Computational notebook: a minibinder against a DUF5678 domain protein

The target is a DUF5678 domain-containing protein from the DPANN group of archaea; DUF marks a domain of unknown function. The binder is a minibinder of 68 residues. Every structure and every binding effect described here is inferred by computation, and none has been observed in an experiment.

Target sequence: MEQSQELELLNGFEKDSAWFHEHINKLRGEGFTGRFVAIKGSKPIASGEKMDSVIKEIEKIGENPSFIFIEFVHPEGYTLIL
Starting design: METFQERFKRLVSRAKARVEKYDGITLEVPENLTREEVIEAIEAGFDSDNPQVLMIATLYRNALIILQ

The predicted pose of the binder on its target:
Amino acid sequence: MEQSQELELLNGFEKDSAWFHEHINKLRGEGFTGRFVAIKGSKPIASGEKMDSVIKEIEKIGENPSFIFIEFVHPEGYTLIL
Amino acid sequence: METFQERFKRLVSRAKARVEKYDGITLEVPENLTREEVIEAIEAGFDSDNPQVLMIATLYRNALIILQ
């Protein structure tokens, strides 16, 4: 059933999202600010300044971009530009 | 029985709540988008220089992938 595949993706993406947000400051310190980062198994596997670049890198390492969580490492100061 | 719009909104709301919890900001997320409107928003969003627009576009992309 499509429902179980959807649930598997949802659970995996939520774990990756939680990891990302818990570690976003560390990612910024490692130079990822302003880049997209692909996450799998609670660790970065690809990054780039443009989504297209990240997609190509994911494909290059043999993963399917349609199953990979990607997130933008936004700059600090989230209260200034609202 | 849920429509695309209801399923999409629920997934985005979960992701939005996580951003608000960790970053202490409120995101304005449009509701009742069709699949086509979501795709258009994602494509336009990735060309933006605005970090918040880029964040929203990635939230949309991740939700759309789950709903496939």

The site combines three kinds of surface. A target helix offers Glu6, Leu9, Leu10, Phe13, Glu14, Ser17 and His21, which mixes greasy and acidic side chains. Strand residues Phe36, Phe69, Ile70, Glu71 and Phe72 form a largely aromatic patch, with Met51 and Ile55 from another helix close by. Loops supply Glu49, Pro65, Ser66, His74, Pro75 and Tyr78.

The starting design meets this site mainly with its helices 1 and 3. In helix 1, binder Arg7 and Arg14 form salt bridges with target Glu6 and Glu14. In helix 3, binder Ile66 sits among target Leu9, Leu10 and Phe13, while binder Asn62 hydrogen-bonds to the backbone of target Ile70. Helix 2 adds binder Phe46, against target Phe36 and Met51. This design is the first baseline, and each mutant is compared with the baseline of its moment.

1. The first mutant is p.Asp23Glu/p.Leu54Lys. Binder Asp23, in helix 1, hydrogen-bonds to target His74; binder Leu54, in helix 3, covers target Phe36 and Phe72. Predicted binding is stronger, and both substitutions enter the baseline. Glu23 now hydrogen-bonds to target His21 while still touching His74, and Lys54 stays against both phenylalanines. The longer acid probably reaches His21 more easily, but the pair does not show which substitution matters.

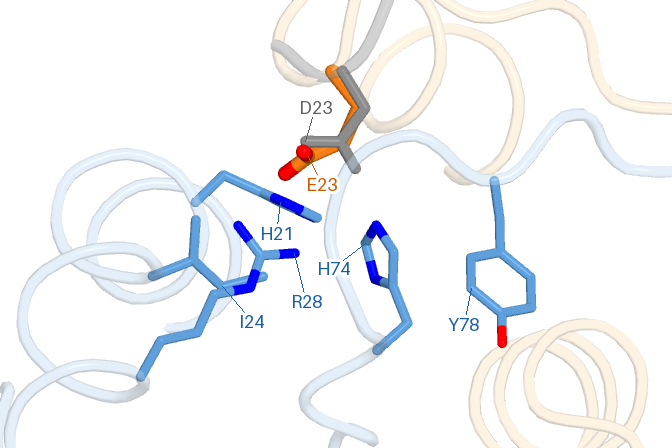
Close-up of p.Asp23Glu near target His21, Ile24, Arg28, His74 and Tyr78, with the old side chain gray, the new one orange and the target's residues blue. In every panel, a dashed line is a polar contact in that particular model; the text follows the consensus of the predictions, so the two can differ.

2. The next mutant is p.Asn50Asp/p.Thr58Ala/p.Leu59Ile/p.Arg61Trp. Binder Asn50 is in a loop clear of the target. In helix 3, Thr58 touches target Phe36 and hydrogen-bonds to Glu71, Leu59 only grazes Glu71, and Arg61 lies on Ile70 while hydrogen-bonding to the backbone of Pro65 and Ile68. The calculation disfavors this combination, so the baseline stands. Trp61 covers target Met51, Ile55, Pro65 and Ile70 but gives up both backbone hydrogen bonds, a plausible cost among four simultaneous changes.

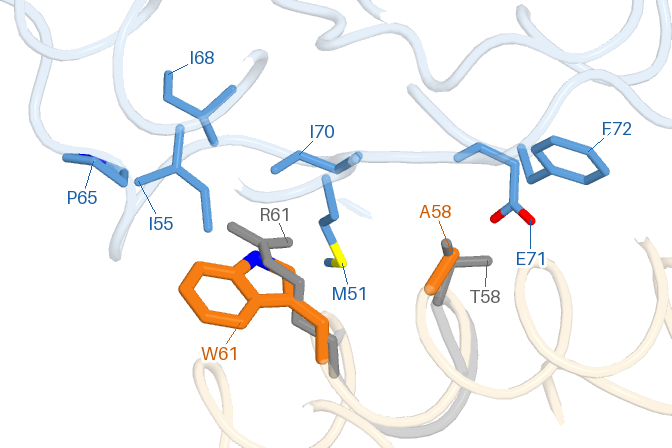
Close-up of p.Arg61Trp and p.Thr58Ala near target Met51, Ile55, Pro65, Ile68, Ile70, Glu71 and Phe72.

3. A single substitution follows, p.Ile65Asn, near the end of helix 3. The isoleucine rests against target Phe13 and Ser66. Predicted binding is stronger, and Asn65 joins the baseline. The new side chain leaves Phe13, keeps its contact with Ser66 and hydrogen-bonds to that residue's backbone. A polar side chain probably suits this polar spot better than a greasy one.

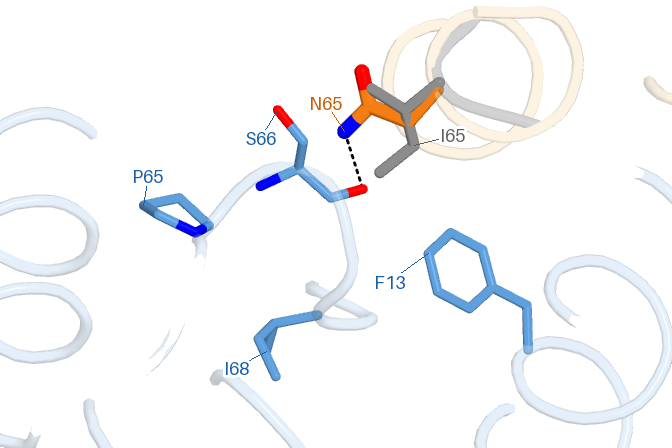
Close-up of p.Ile65Asn near target Phe13, Pro65, Ser66 and Ile68.

4. This mutant tests p.Thr58Ala alone. Binder Thr58 touches target Phe36 and Glu71 and hydrogen-bonds to Glu71. Predicted binding is about the same, and the baseline keeps threonine. Ala58 still meets both target residues without the hydrogen bond, which therefore seems to be worth little here. Elsewhere, binder Phe46 loses Phe36 and Asn65 loses its hydrogen bond to the backbone of Ser66.

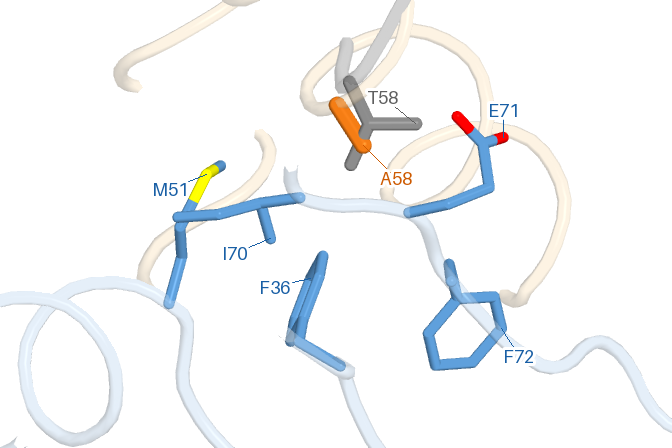
Close-up of p.Thr58Ala near target Phe36, Met51, Ile70, Glu71 and Phe72.

5. The mutant p.Tyr22Ser/p.Lys54Tyr changes one residue in helix 1 and one in helix 3. Binder Tyr22 lies against target His21 and Glu22 and hydrogen-bonds to that glutamate; Lys54 covers target Phe36 and Phe72. Predicted binding is much weaker, and the baseline is unchanged. Ser22 keeps only His21, whereas Tyr54 still covers both phenylalanines. Loss of the lysine's positive charge may contribute, but the contacts do not account for so large a drop, nor can it be assigned to either substitution.

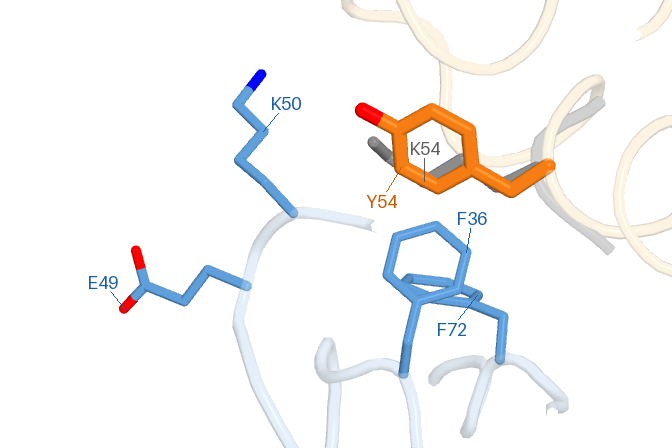
Close-up of p.Lys54Tyr near target Phe36, Glu49, Lys50 and Phe72.

6. Four changes come together in p.Thr58Ser/p.Leu59Glu/p.Asn62Arg/p.Gln68His. Binder Thr58 contacts target Phe36 and Glu71, Leu59 grazes Glu71, Asn62 sits on Phe13 and Phe69 with a hydrogen bond to the backbone of Ile70, and Gln68 brushes Leu9 and Phe67. The mutant is disfavored by the calculation and is not kept. Ser58 holds Glu71 but loses Phe36, Arg62 keeps its predecessor's contacts and adds a salt bridge with Glu71, and His68 only brushes Glu6. Glu59 now sits near target Glu71, where repulsion between like charges is a likely penalty.

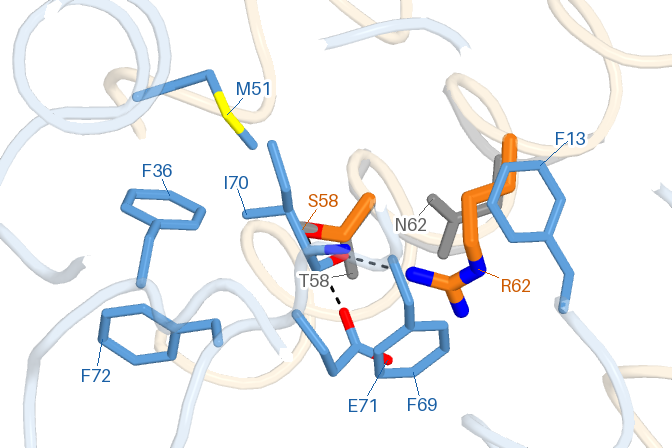
Close-up of p.Asn62Arg and p.Thr58Ser near target Phe13, Phe36, Met51, Phe69, Ile70, Glu71 and Phe72.

7. The mutant p.Leu27Ile/p.Pro30Asp/p.Lys54Leu/p.Leu59Ile has two loop changes and two in helix 3. Binder Leu27 grazes target Thr79, Pro30 is clear of the target, Lys54 covers Phe36 and Phe72, and Leu59 lightly meets Glu71. Predicted binding is weaker, leaving the baseline as it is. Leu54 keeps both phenylalanines, while the other three new residues make no lasting contact. Binder Val19 also loses His21, and Ile66 loses Glu6. Removing the lysine's charge may matter, though the four changes cannot be separated.

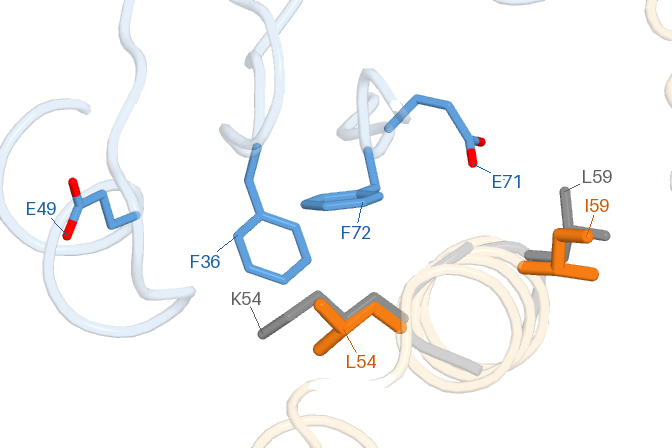
Close-up of p.Lys54Leu and p.Leu59Ile near target Phe36, Glu49, Glu71 and Phe72.

8. Next comes p.Tyr22Glu/p.Phe46Ser/p.Asn50Asp/p.Thr58Ala. Binder Tyr22 touches target His21 and Glu22, hydrogen-bonding to the latter; Phe46, in helix 2, covers Phe36 and Met51; Asn50 touches nothing; Thr58 meets Phe36 and Glu71. The combination is favored by the calculation, and all four substitutions are carried forward. Glu22 keeps His21, Ser46 hydrogen-bonds to the backbone of Met51, Asp50 remains clear, and Ala58 keeps both its neighbors. Binder Lys54 gains a hydrogen bond to the backbone of target Glu49, although Arg18 loses its salt bridge with Glu14. An acid beside His21 is chemically reasonable, but the gain belongs to the group.

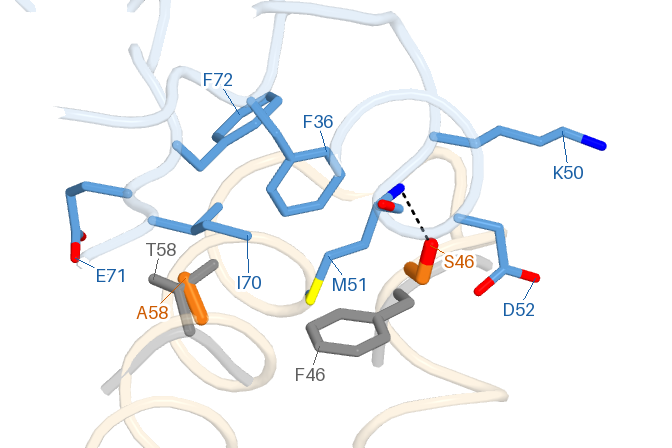
Close-up of p.Thr58Ala and p.Phe46Ser near target Phe36, Lys50, Met51, Asp52, Ile70, Glu71 and Phe72.

9. On this new baseline, the mutant is p.Ser46Asn/p.Gln52Tyr/p.Ile66Arg. Binder Ser46 hydrogen-bonds to the backbone of target Met51, Gln52 grazes Glu76, and Ile66 nestles among Glu6, Leu9, Leu10 and Phe13. Predicted binding is much weaker, and none of the three is kept. Asn46 hydrogen-bonds to Asp52 and to the backbone of Met51 and Asp52, and Tyr52 reaches Leu82. Arg66 retains Phe13 and forms a salt bridge with Asp16, but loses both leucines. Placing a charge in this greasy pocket is a likely part of the problem.

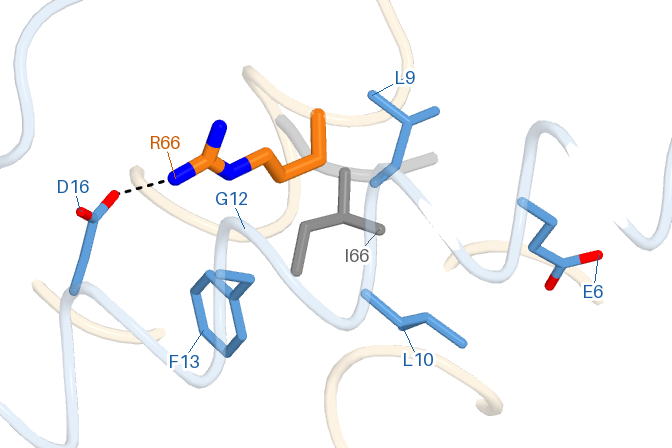
Close-up of p.Ile66Arg near target Glu6, Leu9, Leu10, Gly12, Phe13 and Asp16.

10. The single substitution p.Glu23Gln removes a negative charge from helix 1 at nearly constant size. Binder Glu23 touches and hydrogen-bonds to target His21 and His74. Predicted binding is weaker, so glutamate remains. Gln23 shows the same contacts with both histidines, and binder Pro51 even gains Phe72. Since the contacts survive, the lost negative charge beside the histidines is the likeliest explanation.

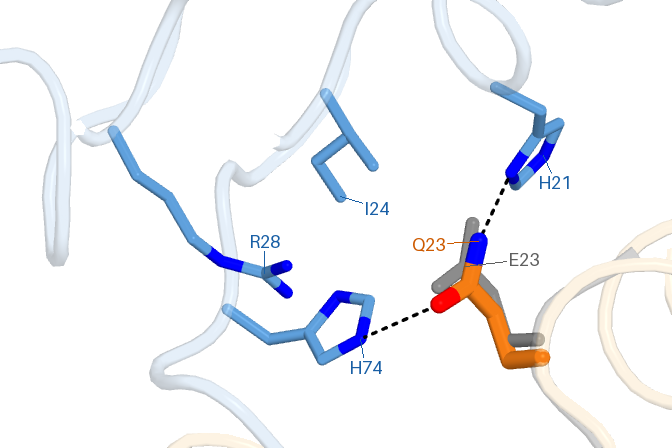
Close-up of p.Glu23Gln near target His21, Ile24, Arg28 and His74.

11. Another single change, p.Lys54Leu, restores the starting residue in helix 3. Binder Lys54 covers target Phe36 and Phe72 and hydrogen-bonds to the backbone of Glu49. The calculation disfavors the mutant, and lysine stays. Leu54 still covers both phenylalanines but cannot make the hydrogen bond, which probably explains part of the loss. Around it, binder Ile42 loses Met51 and Ser46 loses its hydrogen bond to that residue's backbone.

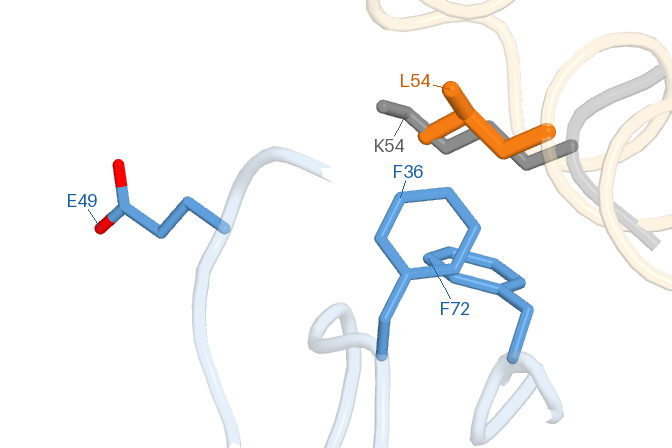
Close-up of p.Lys54Leu near target Phe36, Glu49 and Phe72.

12. The mutant p.Met1Ser/p.Glu31Val/p.Arg61Phe pairs two loop changes with one in helix 3. Binder Met1 and Glu31 do not reach the target, while Arg61 lies against Met51 and Ile70 and hydrogen-bonds to the backbone of Pro65 and Ile68. Predicted binding is stronger, and all three substitutions join the baseline. Ser1 and Val31 still touch nothing; Phe61 gives up the hydrogen bonds and meets Met51, Ile55 and Ile70. A greasy ring suits these greasy neighbors, yet Trp61 met similar ones in a weaker mutant, so the role of Phe61 remains an inference.

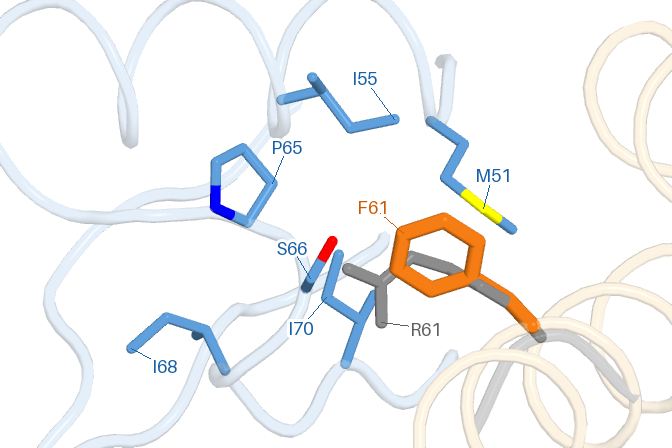
Close-up of p.Arg61Phe near target Met51, Ile55, Pro65, Ser66, Ile68 and Ile70.

13. The next mutant is p.Pro30Glu/p.Gln52Gly. Binder Pro30, in a loop, is away from the interface; Gln52, in helix 3, rests on target Tyr78. Predicted binding is about the same, and the baseline is retained. Glu30 also touches nothing, and Gly52 merely grazes Leu82. The contact between Gln52 and Tyr78 therefore appears to contribute little.

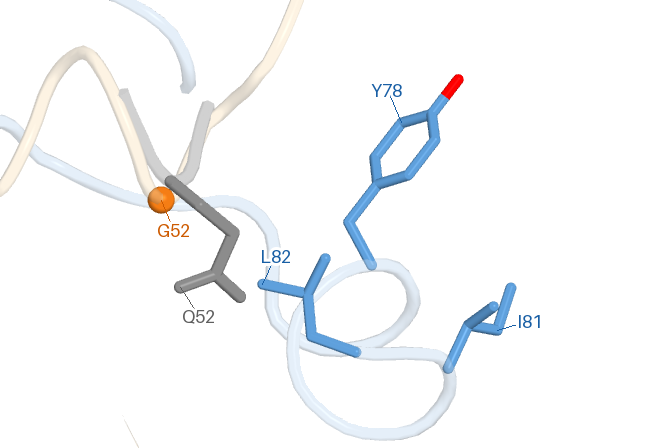
Close-up of p.Gln52Gly near target Tyr78, Ile81 and Leu82.

14. Here p.Val19His/p.Asn65Ser alters helices 1 and 3. Binder Val19 lies on target His21, and Asn65 lies on Ser66. The pair is disfavored by the calculation, and the baseline holds. His19 still meets His21, and Ser65 touches both Phe13 and Ser66. Binder Ile25 gains His74 as Glu23 loses Ile24. These contacts offer no clear reason for the weaker prediction, and the two substitutions are not separated.

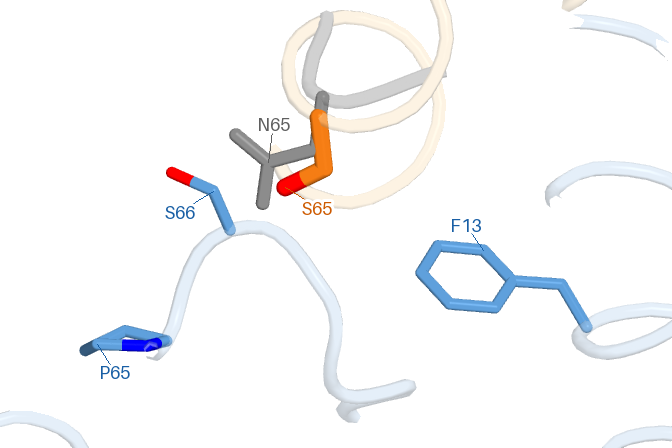
Close-up of p.Asn65Ser near target Phe13, Pro65 and Ser66.

15. The substitution p.Thr3Ser trims a loop residue near the start of the binder, where Thr3 has no contact with the target. Predicted binding is essentially unchanged, and threonine stays in the baseline. Ser3 has no contact either, which fits the flat result.

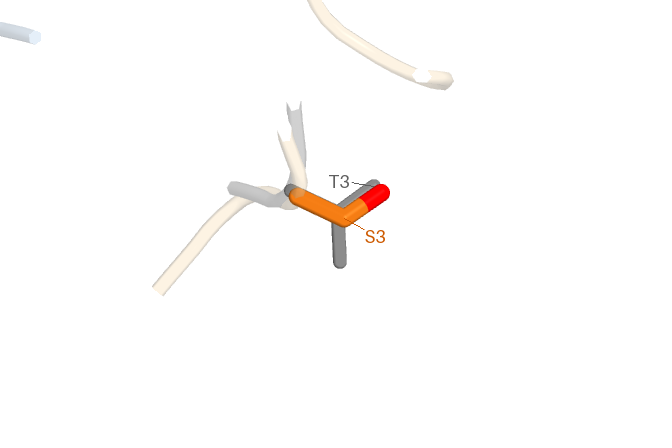
Close-up of p.Thr3Ser, with no target residue close enough to be drawn.

16. The mutant p.Leu11Phe/p.Glu23Arg/p.Lys54Glu/p.Gln68Asn touches several contact points at once. Binder Leu11 sits on target Leu10, Glu23 meets His21, Ile24 and His74, Lys54 covers Phe36 and Phe72 with a hydrogen bond to the backbone of Glu49, and Gln68 rests on Met1. Predicted binding is much weaker, and nothing is carried forward. The modelled complex is too uncertain for any new contacts to be read. Reversing the charges at binder positions 23 and 54 is a plausible cause, but the four effects cannot be divided.

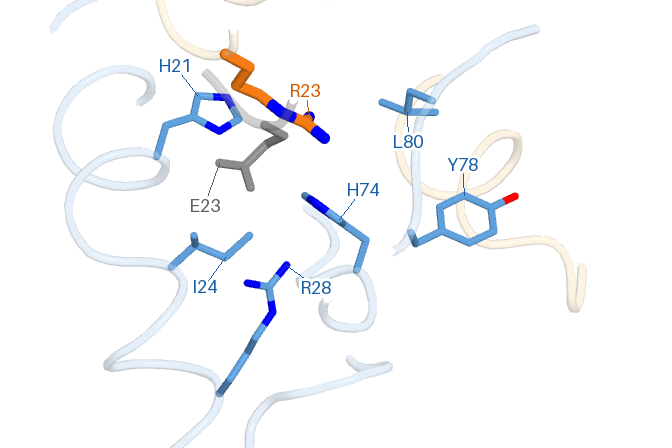
Close-up of p.Glu23Arg near target His21, Ile24, Arg28, His74, Tyr78 and Leu80.

17. The mutant p.Ser13Thr/p.Pro30Glu/p.Gln52Gly adds a helix 1 change to a pair already examined. Binder Ser13 and Pro30 are clear of the target, and Gln52 touches Tyr78. The calculation shows no real difference, so the baseline is kept. Thr13, Glu30 and Gly52 all lack lasting contacts, and binder Glu23 loses Ile24. Changes at the edge of the interface, or outside it, seem to cost little.

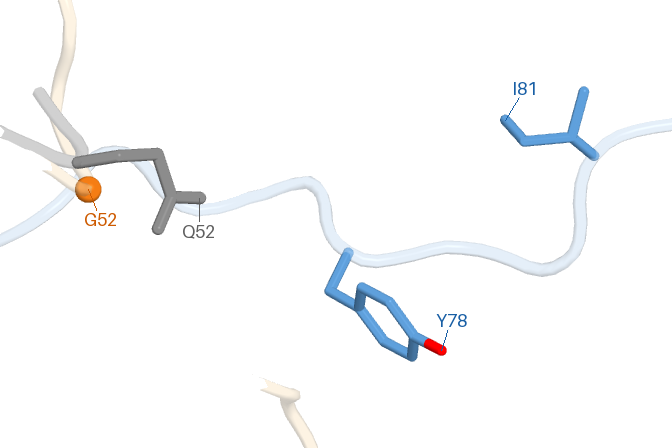
Close-up of p.Gln52Gly near target Tyr78 and Ile81.

18. Acidic residues enter or move in p.Arg7Glu/p.Glu23Asp/p.Gln52Glu/p.Asn65Glu. Binder Arg7 forms a salt bridge with target Glu6, Glu23 meets His21, Ile24 and His74, Gln52 rests on Tyr78, and Asn65 rests on Ser66. Predicted binding is weaker, and the baseline stands. Asp23 hydrogen-bonds to both histidines but loses Ile24, the backbone of Glu52 hydrogen-bonds to Tyr78, and Glu65 touches Phe13 and Ser66 while hydrogen-bonding to the backbone of Ile68. Glu7 now faces target Glu6, and this swap of attraction for repulsion is a likely contributor.

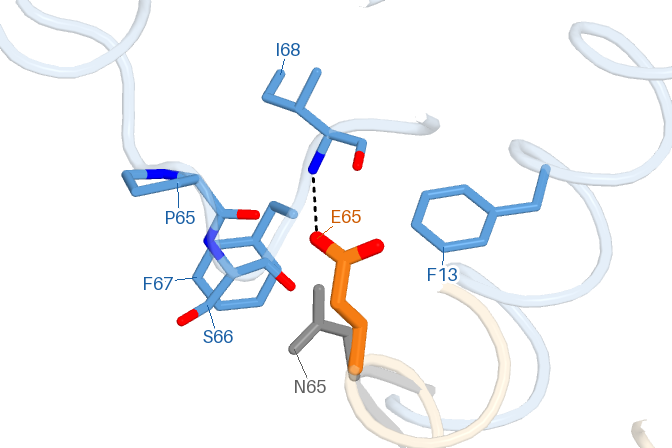
Close-up of p.Asn65Glu near target Phe13, Pro65, Ser66, Phe67 and Ile68.

19. Finally, p.Gln52Gly is made alone. Binder Gln52, in helix 3, lies against target Tyr78. Predicted binding is about the same, and glutamine remains. The backbone of Gly52 hydrogen-bonds to Tyr78, so some contact persists without a side chain, consistent with a tolerant position.

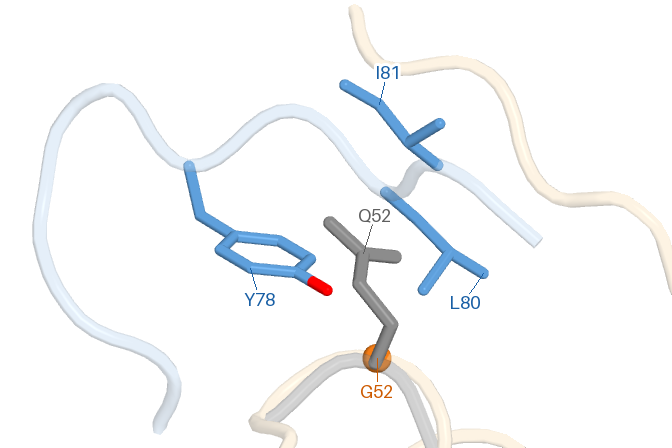
Close-up of p.Gln52Gly near target Tyr78, Leu80 and Ile81.

The overall best is the baseline set by mutant 12, with predicted binding far stronger than that of the starting design. It carries p.Met1Ser, p.Tyr22Glu, p.Asp23Glu, p.Glu31Val, p.Phe46Ser, p.Asn50Asp, p.Leu54Lys, p.Thr58Ala, p.Arg61Phe and p.Ile65Asn.

Final design: SETFQERFKRLVSRAKARVEKEEGITLEVPVNLTREEVIEAIEAGSDSDDPQVKMIAALYFNALNILQ

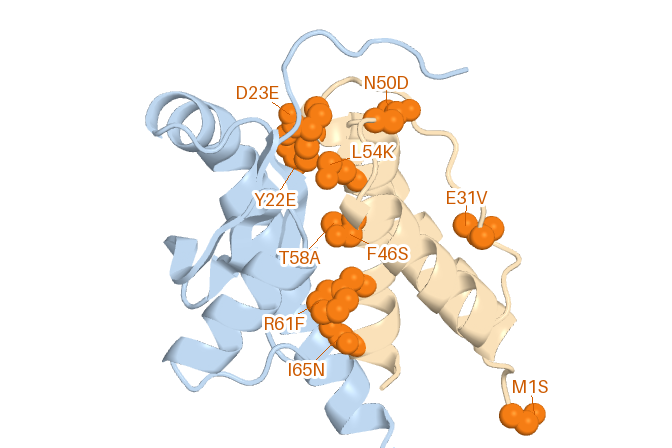
The whole final complex, with the target pale blue, the binder pale orange and the side chains that differ from the start shown as orange spheres.

What this target wants, as far as the predictions go, is a binder that matches each patch in kind. The clearest lessons come from single substitutions. At binder position 23, facing target His21 and His74, the calculations favor glutamate over glutamine, which points to negative charge. At position 54 they favor lysine over leucine: it covers target Phe36 and Phe72 and can also hydrogen-bond to the backbone of Glu49. At position 65, beside target Ser66, asparagine is favored over isoleucine; serine and glutamate appear only in weaker combinations.

Other preferences are less certain. Phenylalanine at position 61 fits the greasy group of target Met51, Ile55 and Ile70, but it arrived with two other changes. Glu22 and Ser46 likewise came as part of a group. Position 66 probably needs a greasy side chain for target Leu9, Leu10 and Phe13, and arginines at 7 and 14 suit target Glu6 and Glu14, although position 14 was never varied. Positions 52 and 58 look tolerant, since glycine at 52 and alanine at 58 each leave the prediction about the same when made alone.

The predictions advise against placing acids near target Glu6 or Glu71, putting a charge in the pocket around Leu9, Leu10 and Phe13, or giving up the charges at positions 23 and 54. They also caution that keeping the same contacts does not guarantee the same predicted binding, as Gln23 shows.